# Antibody Fv designs against a RelE/ParE family toxin

The target was the RelE/ParE family toxin component of a toxin-antitoxin system from Arcobacteraceae.

Target sequence: MIITLHAAKRFLERVIGKTEFTNKDLELANAYLTKVLKNVVPTSVAKSFALPGFENQFYVVHKHNAIITIIPKRD

Starting Fv, numbered sequentially along each chain: VH: EVQLVESGGGLVQPGGSLRLSCAASGFTISNVIMHWVRQAPGKGLEWVGLILHGFGFIIYDPKFQDRATISADNSKNTAYLQMNSLRAEDTAVYYCARQINGGALYWGQGTLVTVSS VL: DIQMTQSPSSLSASVGDRVTITCRASRDIYDYLNWYQQKPGKAPKVLIYYADSLEEGVPSRFSGSGSGTDYTLTISSLQPEDFATYYCLQGSSLPKTFGQGTKVEIK

The predicted pose of the binder on its target:
């Protein structure tokens, strides 16, 4: 599973709320998302599912073997 | 049932240090954002910082960054706030909180820290 | 830092009155706005999250509205148990920042 740079930035901005971040922050975001999403099965169609630990707050969007972005869950 | 219980408050001398605990039950702290918020007597609420444990996301309000340390222990399912160089203006009820729906906070009962000579 | 300006600072109202409390953010917070009720000696309790979503178990007389920089909490028919201080919280940008609070007193 590949965490895109865009997904790591969205995690920092939207989930953590950090609007200024370093390469260290991006590395940590990538490591976290890789761990909690390790069991996601690649798909040929873009799919969304709840971010583990944040199930009522954020969706993860993935396509093939890549995590594309993280979006707020609006009910 | 989800519970957050703060402890470790009490009377401390100016210049002293204190370590507060937030024992969590009903969920695992390693997968949620935990916050510390304080409230001086008769005053409003003030955010201190957050932790997403195990991944180095520990972020403080800059005014506390030099004197506060937030940490957690997964084996005890407990978050901590260490405050150093305490001053009278640090007298407050200190709450821990779990981040929930829409970034909202579910709060513990709080623990009182009194800084007085 | 995002400044949250809450008004009024206090109000007195009668049981059954419609009460409106506002928060203004110094810049767009994209609906990352929560409302809390705090009774004396107690921890804050969430009423509204994400600007307009009612937390489970909160009476339907509470509602939230607004967008951008301007947000409102409304109590449609004030009850005796609604005597409390109300706070807004923005979570769009760190540090998280609260409004200064609105104390609601029952006449």
């Amino acid at each position: 599973m590949i965490i895109t740079l865009h997904a790591a930035k969205r995690f920092l901005e939207r989930v953590i709320g950090k609007t200024e971040f370093t390469n260290k922050d991006l590395e940590l975001a990538n490591a976290y998302l890789t761990k909690v999403l390790k069991n996601v099965v690649p798909t040929s169609v873009a799919k969304s599912f709840a971010l583990p630990g944040f199930e009522n707050q954020f969706y993860v969007v993935h396509k093939h073997n890549a995590i594309i972005t993280i979006i707020p869950k609006r009910d | 049932e989800v519970q957050l219980v703060e402890s470790g408050g009490g009377l401390v001398q100016p210049g002293g240090s204190l370590r507060l605990s937030c024992a969590a039950s009903g969920f695992t702290i390693s997968n949620v954002i935990m916050h510390w918020v304080r409230q001086a007597p008769g005053k409003g609420l003030e955010w201190v910082g957050l932790i997403l444990h195990g991944f180095g996301f520990i972020i403080y309000d800059p005014k506390f960054q030099d004197r506060a340390t937030i940490s957690a222990d997964n084996s005890k399912n407990t978050a901590y706030l260490q405050m150093n160089s305490l001053r009278a203006e640090d007298t407050a009820v200190y709450y821990c909180a779990r981040q929930i729906n829409g970034g909202a906070l579910y709060w513990g009962q709080g623990t009182l820290v009194t800084v007085s000579s | 830092d995002i400044q949250m300006t809450q008004s009024p600072s206090s109000l007195s109202a009668s049981v059954g009155d419609r009460v409106t409390i506002t928060c203004r953010a110094s810049r767009d917070i994209y609906d990352y706005l929560n409302w809390y009720q705090q009774k004396p000696g107690k921890a804050p309790k969430v009423l509204i999250y994400y600007a307009d979503s009612l937390e489970e178990g909160v009476p339907s007389r509470f509602s939230g509205s607004g967008s951008g920089t301007d947000y409102t909490l409304t109590i449609s028919s004030l009850q005796p148990e609604d005597f409390a201080t109300y706070y807004c919280l923005q979570g769009s940008s760190l540090p998280k920042t609260f409004g200064q609070g609105t104390k609601v007193e029952i006449k």

All structures and outcomes described here were computed, and none rests on a measured affinity.

Step 1. Light-chain L94V, in CDR-L3, left the prediction about level with the starting design. The start could not be placed reliably on the target, whereas V94 formed a backbone-to-backbone hydrogen bond with target G17 and lay against K18, both in a loop. These local contacts brought no overall gain, and the start remained the working design.

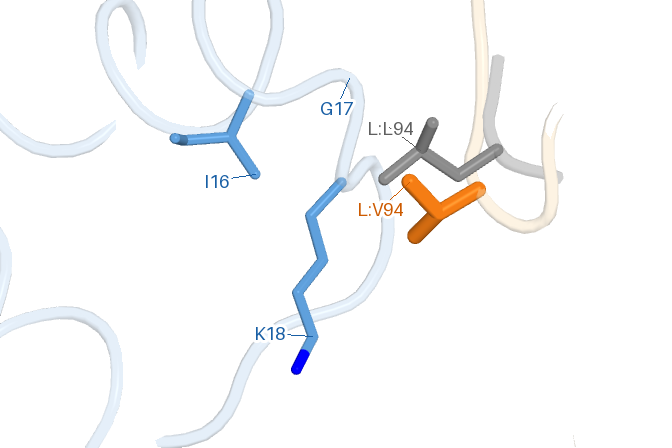
Light-chain L94V beside target I16, G17 and K18, with the old side chain gray, the new one orange and target residues blue. These views use one predicted model apiece and draw its polar contacts as dashes; the text follows the consensus of the predictions, so the two can differ.

Step 2. Heavy-chain L52M and F57L in CDR-H2, together with light-chain S93N in CDR-L3, gave a poorer predicted binder. Neither design had a dependable binding position, so contacts could not explain the decline or assign it to one substitution. All three were dropped.

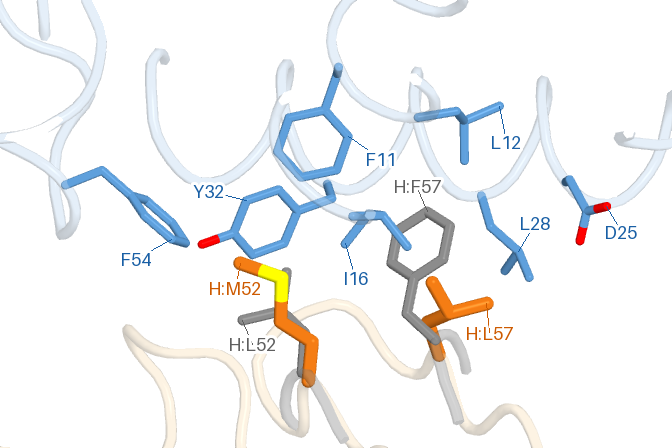
Heavy-chain F57L and L52M with target F11, L12, I16, D25, L28, Y32 and F54.

Step 3. With heavy-chain I33R, in CDR-H1, the design came out behind in the prediction. A compact hydrocarbon side chain became a long, charged one, but the binding position stayed uncertain and the cause could not be traced. I33 was retained.

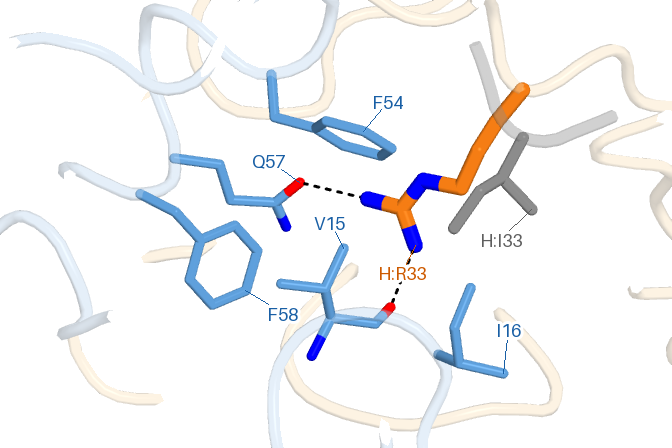
Heavy-chain I33R with target V15, I16, F54, Q57 and F58.

Step 4. Light-chain D31S, in CDR-L1, made no appreciable difference to the prediction. It removed a negative charge, but with neither version reliably docked, this said little about what the position needed. The working design was unchanged.

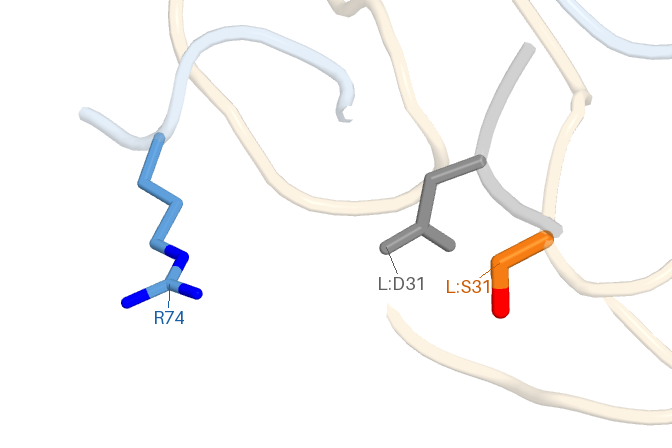
Light-chain D31S near target R74.

Step 5. Heavy-chain G54N and F55A in CDR-H2, combined with light-chain Y32W in CDR-L1, produced a far better predicted binder. A well-defined complex now appeared. Heavy-chain N54 made a hydrogen bond involving the backbone with target K35, and A55 rested against target Y32 on the same helix. Light-chain W32 lay against the target's strand residues F58 and P72, a nonpolar surface suited to a broad indole ring. This step alone could not divide the credit, and all three substitutions entered the working design.

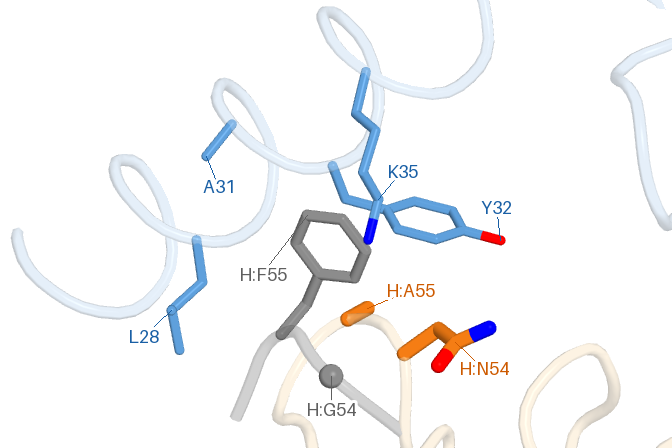
Heavy-chain F55A and G54N with target L28, A31, Y32 and K35.

Step 6. Heavy-chain L52I put the design far behind the new working design in the prediction. L52 had nestled among target I16, Y32 and F54, and with isoleucine the complex was no longer well defined. The two side chains are equally large and similarly hydrophobic, so shape was the likely problem: isoleucine branches closer to the backbone. L52 stayed.

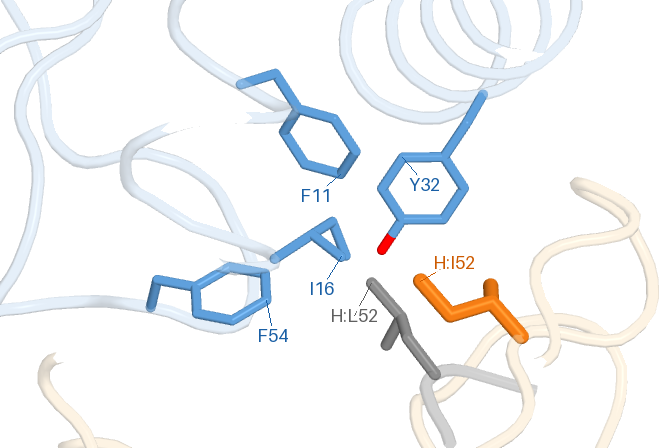
Heavy-chain L52I among target F11, I16, Y32 and F54.

Step 7. Heavy-chain F57M and I59V in CDR-H2, with light-chain Y50H in CDR-L2, made a poorer predicted binder. Heavy-chain F57 had touched target F11, L12, I16, D25, L28 and A29, a largely hydrophobic helical patch, and methionine kept all but D25. Heavy-chain V59 still met target K18, as isoleucine had. Light-chain Y50 had lain against target P72 and R74, but histidine only grazed K73 and R74, and the salt bridge from light-chain D31 to R74 disappeared. Either weakened area could have contributed, and the set was discarded.

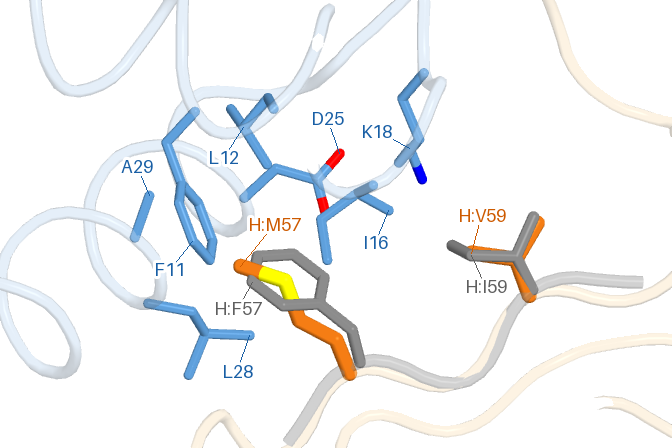
Heavy-chain F57M and I59V with target F11, L12, I16, K18, D25, L28 and A29.

Step 8. The combination of heavy-chain N54D, heavy-chain N101H in CDR-H3 and light-chain D31W came out behind in the prediction. Heavy-chain D54 preserved the hydrogen bond to target K35 and added contact with Y32, while H101 stayed against target N56. Light-chain W31 gave up the salt bridge to target R74 and found no consistent partner. That lost charge pair was the most visible explanation, although it was not isolated. None of the three was kept.

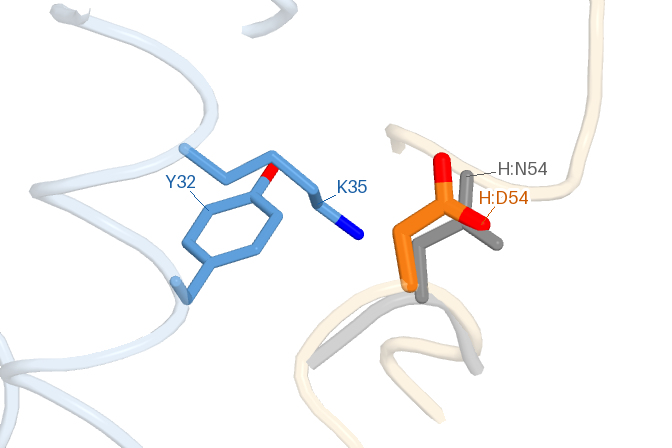
Heavy-chain N54D beside target Y32 and K35.

Step 9. Heavy-chain I33P and L52I, with light-chain D31N, yielded a much poorer predicted binder. Heavy-chain I33 had touched target V15 and F54, L52 had met I16, Y32 and F54, and light-chain D31 had paired with R74. The variant could not be placed reliably. Since L52I alone had done similar damage in step 6, the costs of the proline and the lost charge remained unknown. The working design stood.

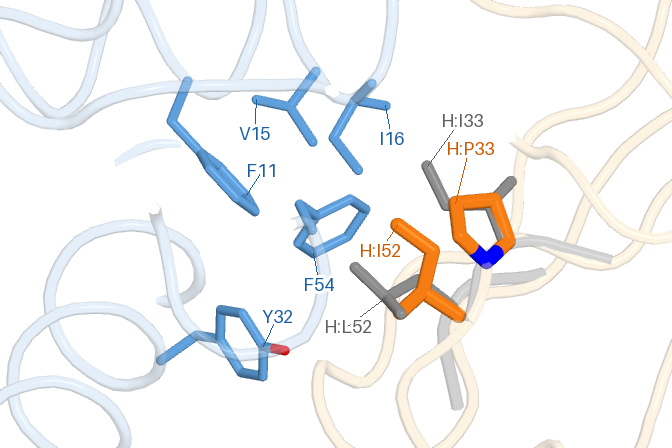
Heavy-chain L52I and I33P, laid onto the earlier design's pose, with target F11, V15, I16, Y32 and F54.

Step 10. Heavy-chain A55F, which restored the starting residue, came out far behind in the prediction. Alanine had sat against target Y32, and with phenylalanine the docking became uncertain again, probably because there was too little room beside the helix. The reversal showed that F55A was needed for the gain in step 5, though not that it was sufficient. A55 was kept.

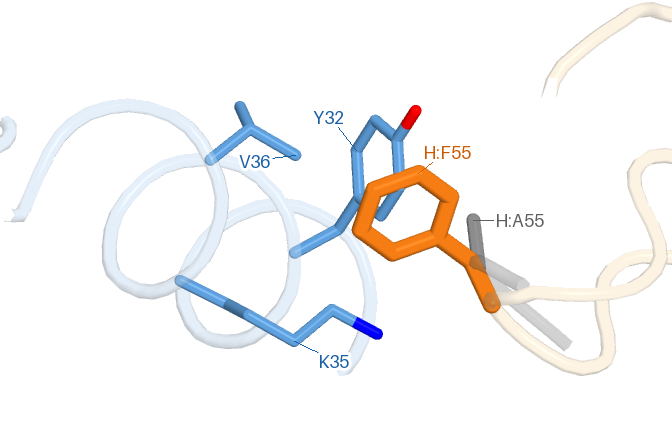
Heavy-chain A55F, laid onto the earlier design's pose, with target Y32, K35 and V36.

Step 11. Heavy-chain A55W was also a far poorer predicted binder. The alanine's snug contact with target Y32 again gave way to an ill-defined complex. Two large aromatics with the same result supported the inference that this position needed a small side chain, and alanine remained.

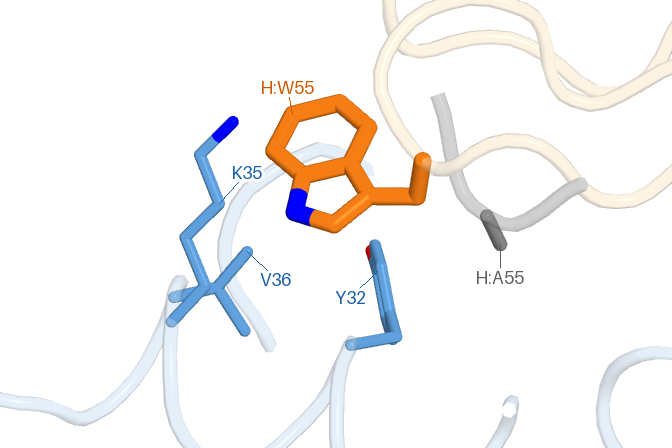
Heavy-chain A55W with target Y32, K35 and V36.

Step 12. After heavy-chain F57K, the design fell far behind in the prediction. The phenyl ring's broad contact with the target's helical patch was lost, and no dependable arrangement replaced it. Although target D25 offered a possible charge partner, lysine presumably could not make up for bringing a charge among F11, L12, I16 and L28. It was not adopted.

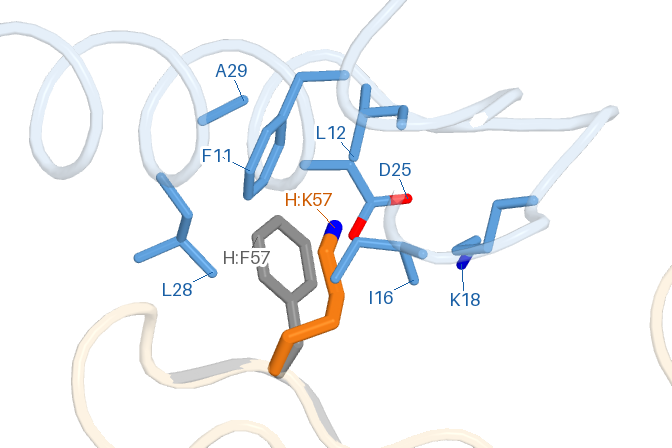
Heavy-chain F57K, laid onto the earlier design's pose, with target F11, L12, I16, K18, D25, L28 and A29.

Step 13. Heavy-chain F57L gave a poorer predicted binder, though by less than lysine had. Of the ring's target partners, leucine reached only I16 and L28. Other heavy-chain residues gained contacts, L50 with target I16, L52 with F11 and N54 with Y32, without making up the difference. Hydrophobic character seemed enough to preserve the complex, while the larger, flat ring apparently filled the patch better. F57 stayed.

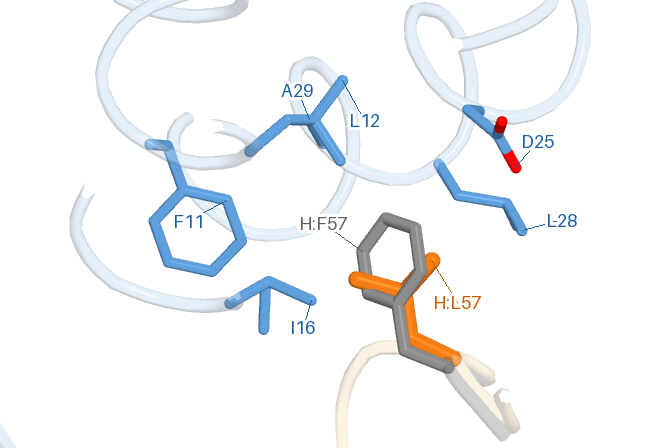
Heavy-chain F57L with target F11, L12, I16, D25, L28 and A29.

Step 14. Light-chain L94M left the design far behind in the prediction. Leucine had touched target I16 and G17 and formed a backbone-to-backbone hydrogen bond with G17, whereas methionine kept only a packing contact with G17. Heavy-chain N54 also lost its bond to target K35. The longer, unbranched side chain may have held CDR-L3 less well against the target loop, and it was set aside.

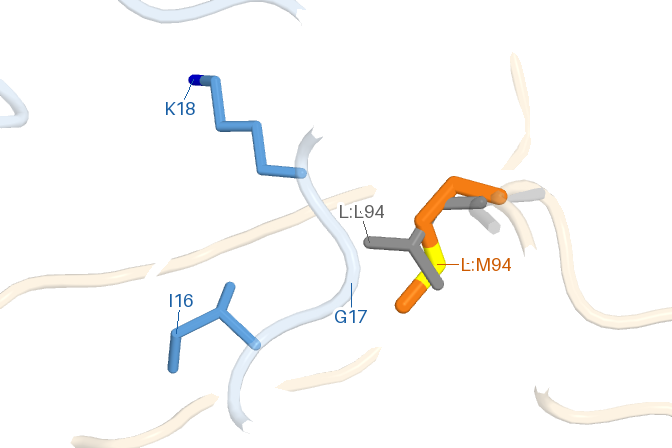
Light-chain L94M beside target I16, G17 and K18.

Step 15. Heavy-chain L50F, in CDR-H2, made a better predicted binder. Leucine had only brushed target I16, while phenylalanine pressed against it, plausibly filling a hydrophobic gap. The heavy-chain contacts also shifted: N31 gained a hydrogen bond and packing with target Y32, and N54 now touched that tyrosine too. Meanwhile I33 lost contact with target V15, I59 lost K18, and N54 lost its bond to K35, which was evidently dispensable here. F50 joined the working design.

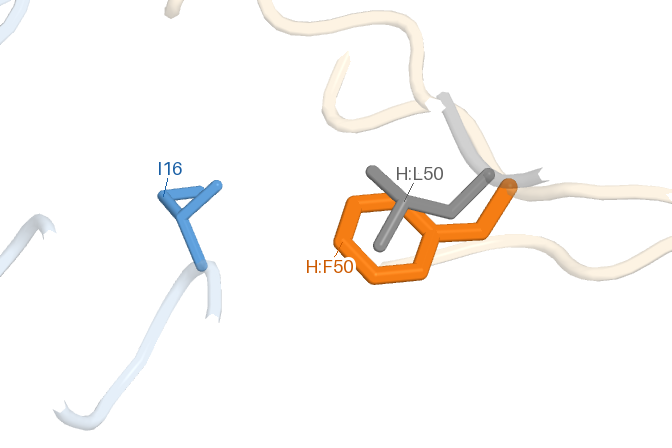
Heavy-chain L50F next to target I16.

Step 16. With light-chain Y50V, the design became a much poorer predicted binder. Tyrosine had both hydrogen-bonded to target R74 and lain against it, but valine, lacking the ring and the hydroxyl, scarcely reached it. The backbone-to-backbone hydrogen bond between heavy-chain G102 and target N56 vanished as well. Together with the histidine in step 7, this suggested that tyrosine's reach helped secure this side of the interface. Y50 was retained.

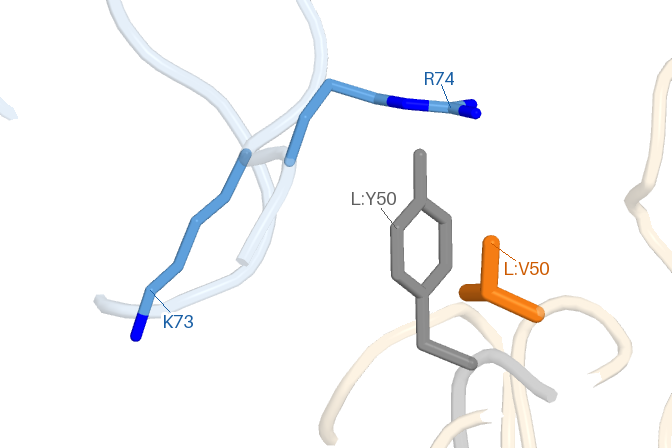
Light-chain Y50V with target K73 and R74.

Step 17. Light-chain L94V, the substitution from step 1, came out ahead in the prediction this time. In the working design carrying heavy-chain F50, leucine merely rested against target G17. Valine restored the backbone-to-backbone hydrogen bond there and touched K18, while heavy-chain N101 gained a hydrogen bond to target N56. Because the G17 bond used main-chain atoms, the shorter side chain probably helped by letting the loops settle together, a benefit that may have required an already well-seated Fv. V94 was carried forward.

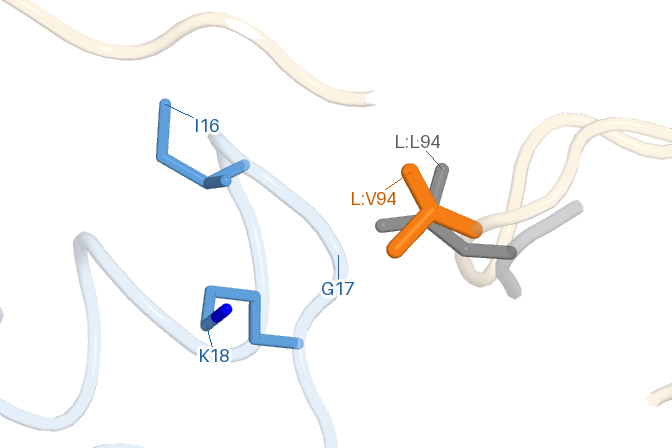
Light-chain L94V with target I16, G17 and K18.

The best design overall carried heavy-chain L50F, G54N and F55A and light-chain Y32W and L94V. It was a far better predicted binder than the start, with a well-defined modelled interface.

Final Fv: VH: EVQLVESGGGLVQPGGSLRLSCAASGFTISNVIMHWVRQAPGKGLEWVGFILHNAGFIIYDPKFQDRATISADNSKNTAYLQMNSLRAEDTAVYYCARQINGGALYWGQGTLVTVSS VL: DIQMTQSPSSLSASVGDRVTITCRASRDIYDWLNWYQQKPGKAPKVLIYYADSLEEGVPSRFSGSGSGTDYTLTISSLQPEDFATYYCLQGSSVPKTFGQGTKVEIK

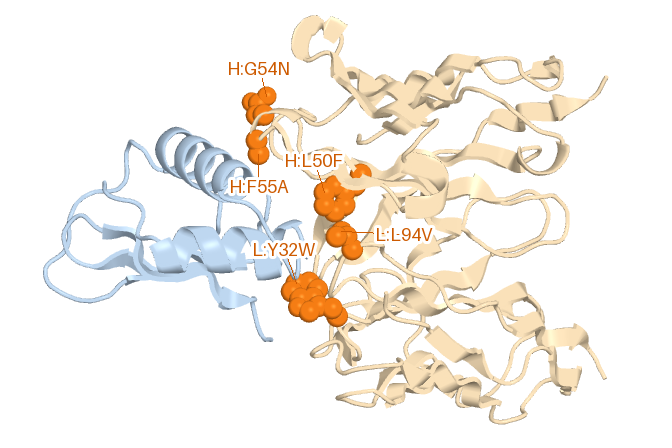
The whole final complex, with the target pale blue, the binder pale orange and side chains that differ from the start as orange spheres.

Against this target, the predictions favored a closely fitted hydrophobic core on the heavy chain. F57 covered the helical patch around target F11, L12, I16 and L28, F50 and I59 met I16, and I33 and L52 met F54. Beside target Y32, they favored a small residue at heavy-chain 55, with heavy-chain N31 supplying a hydrogen bond.

On the light chain, the favored arrangement placed W32 over target F58 and P72, the acidic D31 and aromatic Y50 around R74, and the compact V94 at G17 and K18. Hydrogen bonds from heavy-chain Q99 to target Q57, heavy-chain N101 and G102 to N56, and light-chain S53 to D75 completed the interface, although their individual worth was not established.

The predictions disfavored large aromatics at heavy-chain 55, isoleucine at heavy-chain 52, lysine or leucine at heavy-chain 57, methionine at light-chain 94, and changes that loosened the hold on target R74.